Designing an antibody Fv against a bacterial Mrr-like N-terminal domain

A phenylalanine on one of the target's helices lies where the two antibody chains meet, its side chain against the heavy chain and its backbone against the light chain. The target is a bacterial protein containing a restriction system Mrr-like N-terminal domain.

Target sequence: MIKREELQDWVIAALKESGGSASIAEVARHIWINHENDLLASGELFFTWQYDMRWACTRLRERNIVQAAAESKRGIWTLSRL

Starting Fv: VH: QVQLVQSGAEVKKPGASVKVSCKASGYTFTRYAMHWVRQAPGQGLEWMGYIYPKVGLTKYNEKFKGKATMTSDTSASTAYMELSSLRSDDTAVYYCARNDLIRNIIDYWGQGTTVTVSS VL: DIVMTQSPSTLSASVGDRVTITCKASQSLDGTFAWYQQKPGKAPKLLISDNGERASGVPSRFSGSGSGTEFTLTISSLQPDDFATYFCQQHADGIVTFGQGTKLEIK

Folding the sequences together gives this model.
């Protein structure tokens, strides 16, 4: 069963494939294109994944995997240098 | 051009049913969700639910469960919303509206269908 | 239930004025947000999405901002064509909620 925590890995993958930085819309498109069937099979996540994707970015910022909002342009998510 | 064309106005008596149609054109019908929203006279917008035509999956506002039934016919690019057991407070304009599932934003609206319930 | 409360409910202003409409959510949700314009007898029309992105054909005098529980729509220089009712909308956690509307009347 796909859980909301999986979105963290999907956000990371989207950012990596976008050269380390992408808009929220670009991340959402990447998730939808690659994971529509996973979302349909999840039940709950199909209805909530856009919200859960934003939740996942907050978790990734807390883990220092994604740059803090203050360090990024509005609406842009950027992987931390590591 | 994206267009959503709804069926014409309906006058019904209490206890009857009504089925509103929404024919889509100018886009791939099965790639977007279709929402239904009502607006009572002089009131704001009230979300009723949506259908994802690709698989027939529906999500209803709890207020409308058992009252509204949302279906679609993918071969006709048409969404339907049926209301049962009509009451006078169901008098409203009913809109279909397309949702971009990637951005999760309603971007195009039908012209609305007026349903009047009176004795 | 999530409630979206707009203020003011009615706003009267002159052509050329800068006007601001505020929408407050009863809970902080990281959902998507939008503003709609509705003229009498017409369906709503999308103005602003994703907390600032203008829909196609929407004049640059319209802008949106905000996050968390508070969002604003600003018209930088009011034009006669802007007479309408404005609704905010949030889509979060599988639920769509609209504000009650703000009627903008031009003096």
């Amino acid at each position: 069963m796909i859980k909301r925590e999986e979105l963290q890995d999907w956000v990371i993958a989207a950012l990596k494939e976008s050269g380390g930085s992408a808009s929220i819309a670009e991340v959402a498109r990447h998730i939808w294109i690659n994971h529509e069937n996973d979302l349909l099979a999840s039940g709950e996540l199909f209805f909530t994944w856009q919200y859960d994707m934003r939740w996942a970015c907050t978790r990734l910022r807390e883990r220092n995997i994604v740059q803090a909002a203050a360090e990024s342009k509005r609406g842009i998510w950027t992987l931390s240098r590591l | 051009q994206v267009q959503l064309v709804q069926s014409g106005a309906e006058v019904k008596k209490p206890g009857a049913s009504v089925k509103v149609s929404c024919k889509a054109s100018g886009y791939t019908f099965t790639r977007y969700a279709m929402h239904w929203v009502r607006q009572a006279p002089g009131q704001g917008l009230e979300w009723m639910g949506y259908i994802y035509p690709k698989v027939g999956l529906t999500k209803y506002n709890e207020k409308f469960k058992g009252k509204a039934t949302m279906t679609s016919d993918t071969s006709a690019s048409t969404a339907y919303m049926e209301l049962s057991s009509l009451r006078s407070d169901d008098t409203a304009v009913y809109y279909c509206a397309r949702n971009d599932l990637i951005r999760n934003i309603i971007d195009y609206w039908g012209q609305g269908t007026t349903v009047t319930v009176s004795s | 239930d999530i409630v979206m409360t707009q203020s003011p409910s009615t706003l009267s202003a002159s052509v050329g004025d800068r006007v601001t409409i505020t929408c407050k959510a009863s809970q902080s949700l990281d959902g998507t947000f939008a503003w709609y314009q509705q003229k009498p007898g017409k369906a709503p029309k999308l103005l602003i999405s994703d907390n600032g992105e203008r829909a196609s054909g929407v004049p640059s005098r319209f802008s949106g901002s905000g996050s968390g529980t508070e969002f604003t729509l600003t018209i930088s220089s009011l034009q006669p064509d802007d007479f309408a009712t404005y609704f905010c909308q949030q889509h979060a956690d599988g639920i769509v909620t609209f504000g009650q509307g703000t009627k903008l009347e031009i003096k």

All structures and binding outcomes here are in silico predictions from a model's assessment of the interface, not measurements. Binder residues carry H: for the heavy chain or L: for the light chain, and target residues have no prefix. Numbering is sequential along each chain. Each mutant is compared with the parent sequence, meaning the best design so far.

1. What does L:Asp30Tyr do in CDR-L1?

Prediction: It is expected to improve binding. The aspartate rests against Arg54 alone, whereas the tyrosine also reaches Tyr51, Trp55 and Thr58. A broad ring probably suits this helical face because it can cover both aromatic side chains and the arginine's hydrocarbon stem. The substitution is carried forward.

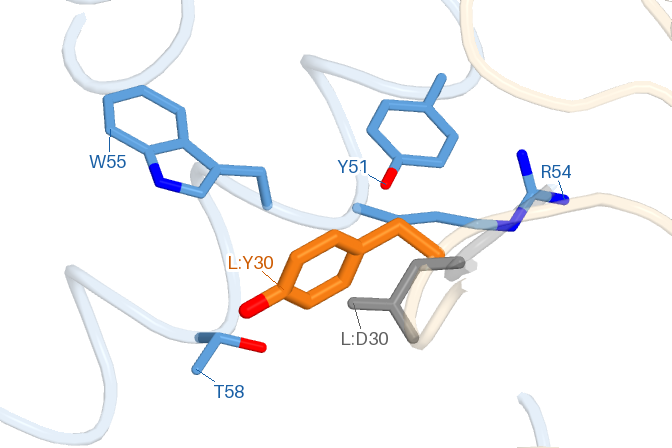
L:Asp30Tyr beside Tyr51, Arg54, Trp55 and Thr58, with the old side chain gray, the new one orange and target residues blue. Throughout, dashed lines are the polar contacts of just the one model drawn; the description keeps to bonds found in a majority of the models.

2. How does the charge reversal L:Asp93Arg in CDR-L3 fare?

Prediction: The calculation disfavors it. Both side chains lie against Tyr51, and the mutant even shows a backbone hydrogen bond between L:Gly94 and Phe47 that the model of the parent sequence lacks. These contacts do not explain the decline. The aspartate stays.

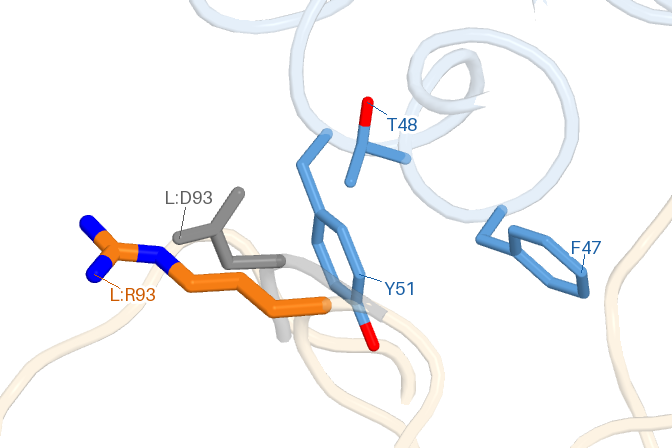
L:Asp93Arg with target Phe47, Thr48 and Tyr51.

3. What follows from pairing H:Leu101Ile in CDR-H3 with L:Leu29Pro in CDR-L1?

Prediction: The pair is predicted to be beneficial. Isoleucine keeps leucine's contact with Trp32 and its backbone hydrogen bond to Gln50, while L:29 only grazes Tyr51 either way. The gains are nearby: H:Asn104 hydrogen-bonds to Gln50, L:Thr32 hydrogen-bonds to Arg54, and L:Ser28 settles against Tyr51. The more constrained residues may position their loops better, though neither can be credited alone. Both enter the parent sequence.

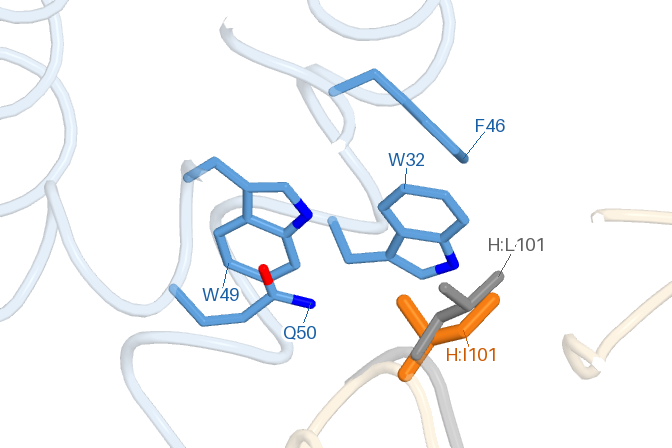
H:Leu101Ile with target Trp32, Phe46, Trp49 and Gln50.

4. What is the effect of L:Gly94Tyr in CDR-L3?

Prediction: It is predicted to be severely damaging. Glycine makes a main-chain hydrogen bond with the backbone of Phe47, which tyrosine trades for contact with Thr48. The bonds from H:Asn104 to Gln50 and L:Thr32 to Arg54 also disappear, although H:Ile102 gains a backbone bond to Gln50. A bulky side chain probably prevents the loop's close approach. Glycine is retained.

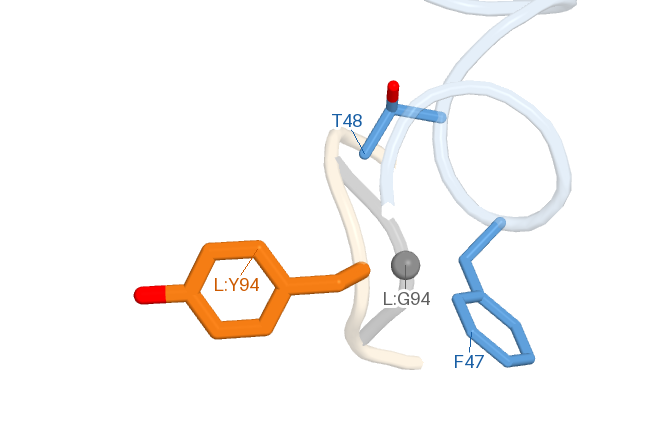
L:Gly94Tyr with target Phe47 and Thr48.

5. What happens with H:Tyr50Met in CDR-H2 and L:Ala92Ser in CDR-L3?

Prediction: This mutant scores far below the parent sequence and is dropped. Methionine still meets Phe47 and serine still meets Tyr51, but the neighboring contacts gained in mutant 3 vanish. Replacing a rigid ring with a flexible chain, or adding a hydroxyl to a small nonpolar side chain, could unsettle the loops. The two effects cannot be separated.

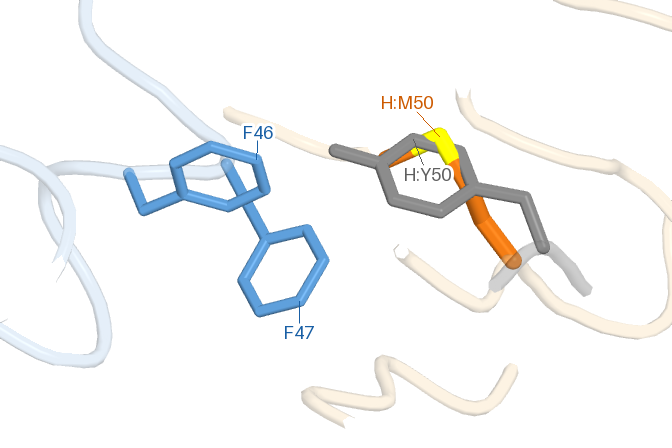
H:Tyr50Met with target Phe46 and Phe47.

6. How do H:Tyr52Val and H:Thr58Tyr in CDR-H2 combine with L:Asn51Thr in CDR-L2?

Prediction: Together they are strongly disfavored by the calculation. H:Tyr52 spans Trp32, Leu40 and Phe46 and hydrogen-bonds to Glu36, while valine reaches only Phe46 and Phe47. The salt bridge from H:Lys54 to Glu36 is lost too. H:58 remains at the fringe of Phe47, and L:51 gives up its faint contacts. Losing the ring at H:52 is the likeliest cause, though it is not tested alone. None is kept.

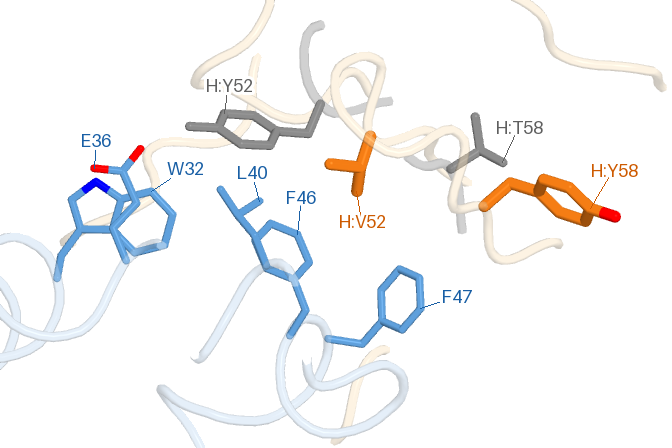
H:Tyr52Val and H:Thr58Tyr with target Trp32, Glu36, Leu40, Phe46 and Phe47.

7. What comes of L:Tyr30Val together with L:Asp93Thr?

Prediction: The combination is expected to impair binding. Valine merely brushes Tyr51 and Arg54 and no longer reaches Trp55 or Thr58. Threonine keeps the Tyr51 contact at L:93 and removes a negative charge near Asp52, and L:Pro29 gains a backbone bond to Tyr51. These apparently fail to make up for the missing ring, so the parent sequence stands.

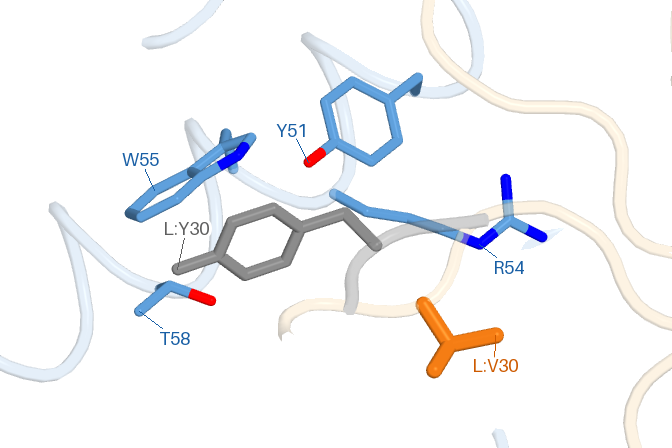
L:Tyr30Val with target Tyr51, Arg54, Trp55 and Thr58.

8. What about H:Thr58Ala, L:Asn51Gly and L:Asp93Arg at once?

Prediction: The set is predicted to be neutral and is not adopted. H:58 hardly engages Phe47 before or after, and glycine at L:51 keeps a glancing contact with Arg74 while losing those with Ile24 and Gly75. Arginine stays against Tyr51 and ends the like-charge pairing with Asp52, without evident net benefit.

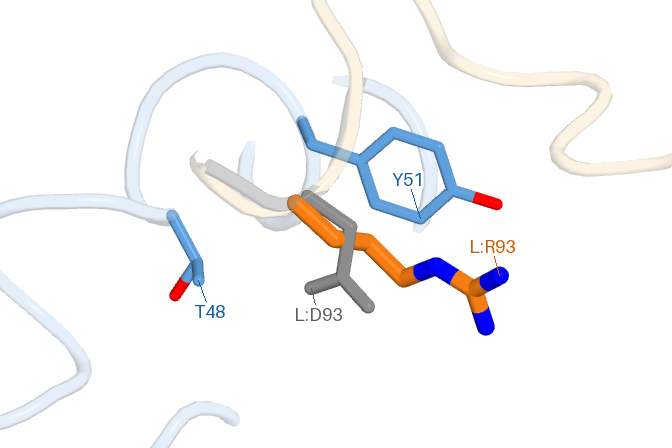
L:Asp93Arg with target Thr48 and Tyr51.

9. How does the design respond to H:Tyr52Phe in CDR-H2 with L:Thr32Val in CDR-L1?

Prediction: The pair is predicted to be tolerated, scoring about level with the parent sequence, which is kept. Each substitution removes a hydroxyl and its hydrogen bond, to Glu36 and Arg54 respectively, and H:Asn104 loses its bond to Gln50. Phenylalanine still covers Trp32, Leu40 and Phe46, suggesting that the ring matters more than the hydroxyl at H:52.

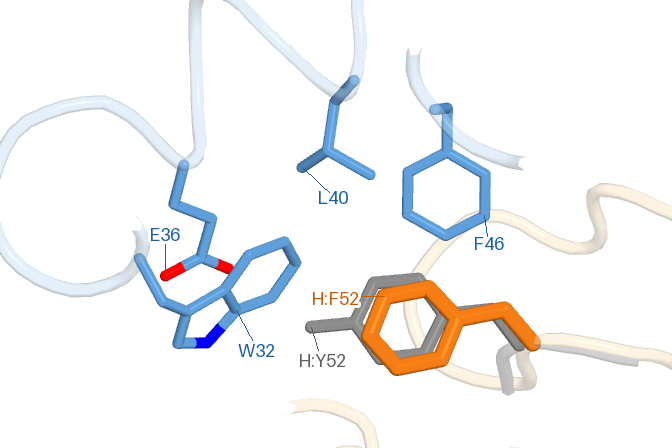
H:Tyr52Phe with target Trp32, Glu36, Leu40 and Phe46.

10. What does L:Asp93Arg do alone in the current parent sequence?

Prediction: It makes no appreciable computed difference and is set aside. Arginine contacts Thr48 as well as Tyr51, and the negative charge near Asp52 is gone. The same substitution is disfavored in mutant 2, so its effect seems to depend on the surrounding loops.

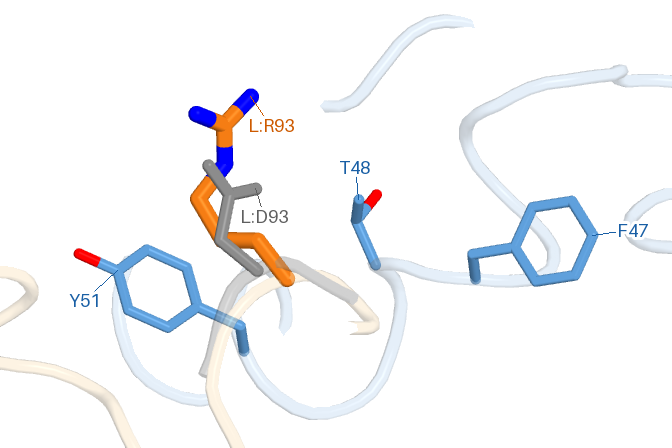
L:Asp93Arg with target Phe47, Thr48 and Tyr51.

11. What if L:Pro29Leu accompanies L:Asn51Gly and L:Asp93Arg?

Prediction: The combination is predicted to be highly deleterious and is discarded. Leucine loses proline's light touch on Tyr51, L:Ser28 leaves that residue, and L:Thr32 loses its bond to Arg54. Glycine still skims Arg74, and arginine adds a hydrogen bond to Tyr51. Since those two substitutions are tolerated in mutant 8, suspicion falls on removing the proline, which may hold CDR-L1 in shape.

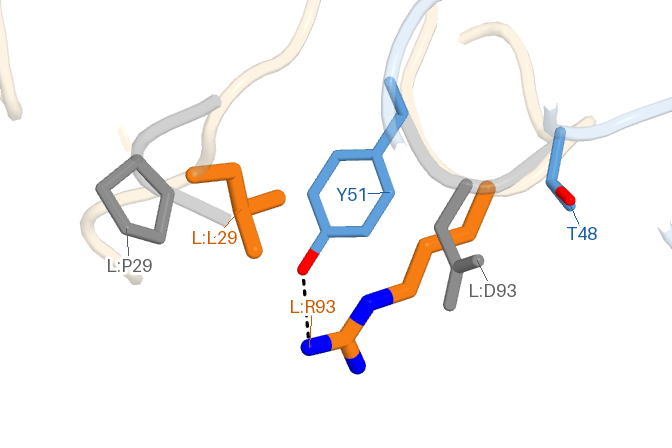
L:Asp93Arg and L:Pro29Leu with target Thr48 and Tyr51.

12. How does the longer acidic side chain of L:Asp93Glu fare?

Prediction: It is expected to be neutral. Glutamate stays against Tyr51, adds a hydrogen bond to it and avoids the close approach to Asp52, while L:Thr32 loses its bond to Arg54. These changes may offset one another, or each may matter little. The parent sequence is unchanged.

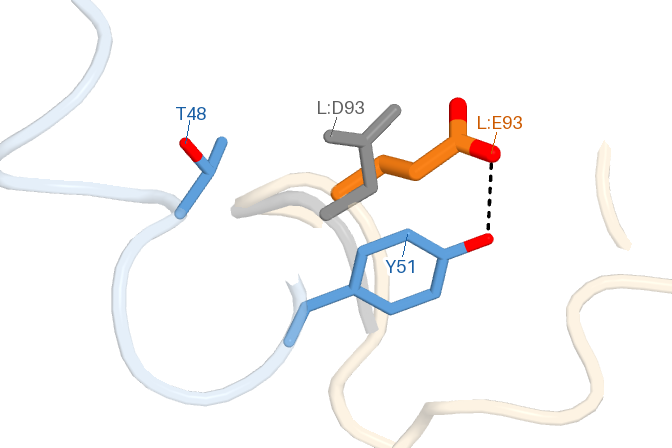
L:Asp93Glu with target Thr48 and Tyr51.

13. What results from H:Ala33Gly in CDR-H1 alongside H:Thr58Ala and L:Asp93Arg?

Prediction: This mutant scores above the parent sequence, and all three substitutions are carried forward. The contacts offer little explanation. H:33 has no stable contact as either residue, H:58 remains marginal to Phe47, and L:Thr32 loses its bond to Arg54. Arginine keeps Tyr51 and relieves the like charge near Asp52, but it also does so in neutral mutants. Glycine might give neighboring side chains room to settle, although no mutant isolates it.

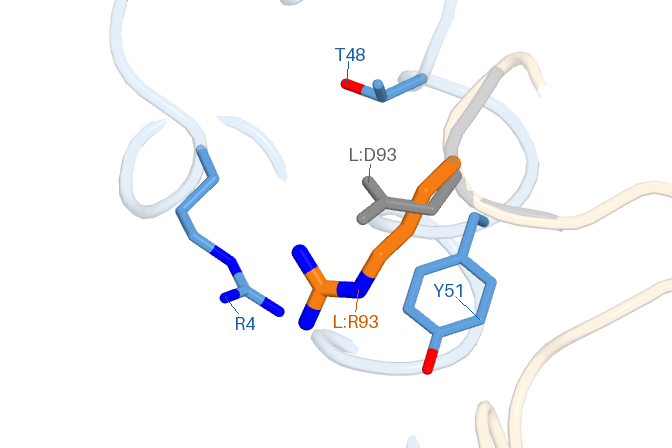
L:Asp93Arg with target Arg4, Thr48 and Tyr51.

14. What is the outcome of H:Ile102Trp in CDR-H3 with L:Gly94Leu in CDR-L3?

Prediction: Binding is predicted to be greatly impaired, and neither is kept. Tryptophan preserves isoleucine's contacts with Ala25, Ala28, Arg29 and Trp32 and adds Trp49. Leucine leans on Phe47 but forfeits glycine's backbone hydrogen bond to it. The parallel with mutant 4 points toward L:94, leaving the tryptophan's own effect unknown.

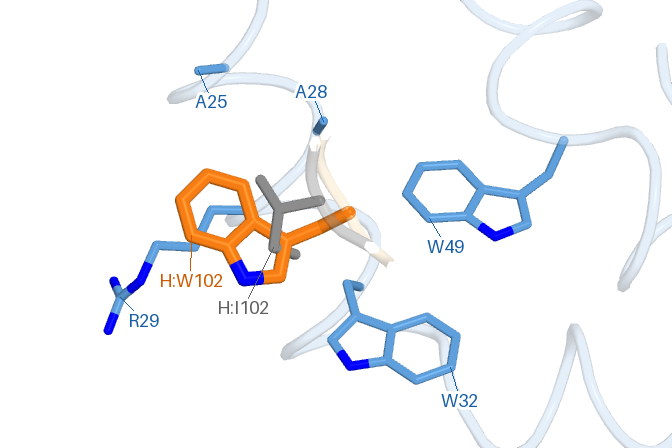
H:Ile102Trp with target Ala25, Ala28, Arg29, Trp32 and Trp49.

15. Where do L:Asn51His in CDR-L2 and L:Ala92Gln in CDR-L3 leave the design?

Prediction: It scores about the same as the parent sequence, which remains in place. Histidine exchanges a backbone hydrogen bond with Arg74 for contact with Ile24 and Gly75, and glutamine sits against Tyr51 as alanine does. Both positions appear able to accommodate a larger side chain.

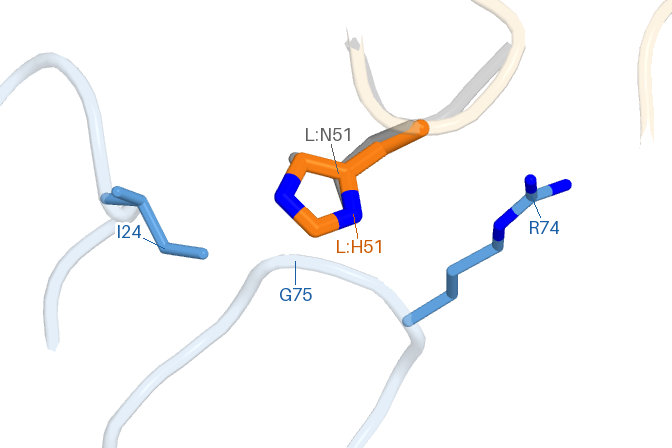
L:Asn51His with target Ile24, Arg74 and Gly75.

16. What does H:Tyr52Phe do in company with L:Thr32Glu?

Prediction: The calculation disfavors the pair, and it is not kept. Glutamate forms a salt bridge with Arg54, which threonine scarcely reaches, while phenylalanine keeps the ring contacts but loses the Glu36 bond. H:Leu57 also leaves Phe47, L:Ser28 leaves Tyr51, and H:Asn104 loses its bond to Gln50. Phenylalanine is tolerated in mutant 9, albeit in an earlier background, so glutamate is the likelier cause. It may compete with L:Asp50, which already pairs with Arg54.

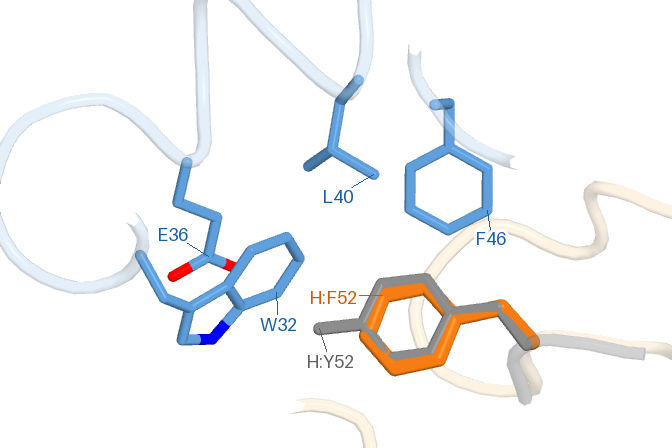
H:Tyr52Phe with target Trp32, Glu36, Leu40 and Phe46.

The best design overall is mutant 13, which scores far above the start and has a confidently predicted interface. It carries H:Ala33Gly, H:Thr58Ala, H:Leu101Ile, L:Leu29Pro, L:Asp30Tyr and L:Asp93Arg.

Final Fv: VH: QVQLVQSGAEVKKPGASVKVSCKASGYTFTRYGMHWVRQAPGQGLEWMGYIYPKVGLAKYNEKFKGKATMTSDTSASTAYMELSSLRSDDTAVYYCARNDIIRNIIDYWGQGTTVTVSS VL: DIVMTQSPSTLSASVGDRVTITCKASQSPYGTFAWYQQKPGKAPKLLISDNGERASGVPSRFSGSGSGTEFTLTISSLQPDDFATYFCQQHARGIVTFGQGTKLEIK

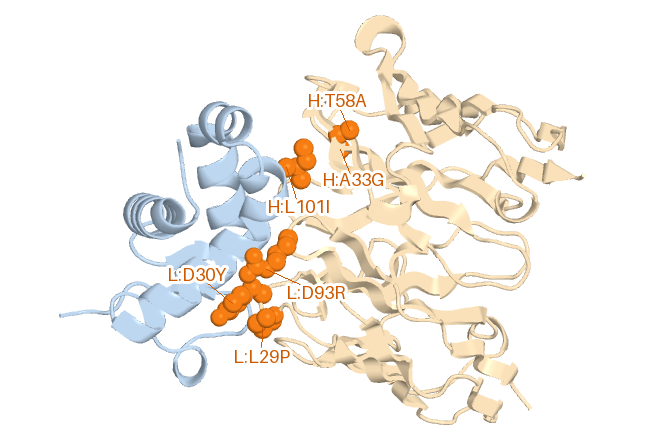
The final complex, with the target pale blue, the binder pale orange and side chains that differ from the start as orange spheres.

What does this target want from a binder?

The predictions favor aromatic rings against its helical surface. The clearest case is tyrosine at L:30, covering Tyr51, Arg54, Trp55 and Thr58. Combined substitutions also support a ring at H:52 over Trp32, Leu40 and Phe46 and, less directly, tyrosine at H:50 against Phe47. Branched hydrophobic residues at H:101 and H:102 meet Trp32, and H:Asn104 bonds to Gln50. Around these lie modelled salt bridges from H:Lys54 to Glu36, H:Lys59 to Glu44 and L:Asp50 to Arg54, none tested directly.

Loop shape appears to matter as well. The calculations favor glycine at L:94, whose backbone bonds to Phe47, and probably proline at L:29. Positions H:58, L:51 and L:93 accept more variety, depending on context. The predictions argue against bulk at L:94, against shrinking the rings at L:30 or H:52 to valine and, more tentatively, against glutamate at L:32, even though it adds a salt bridge.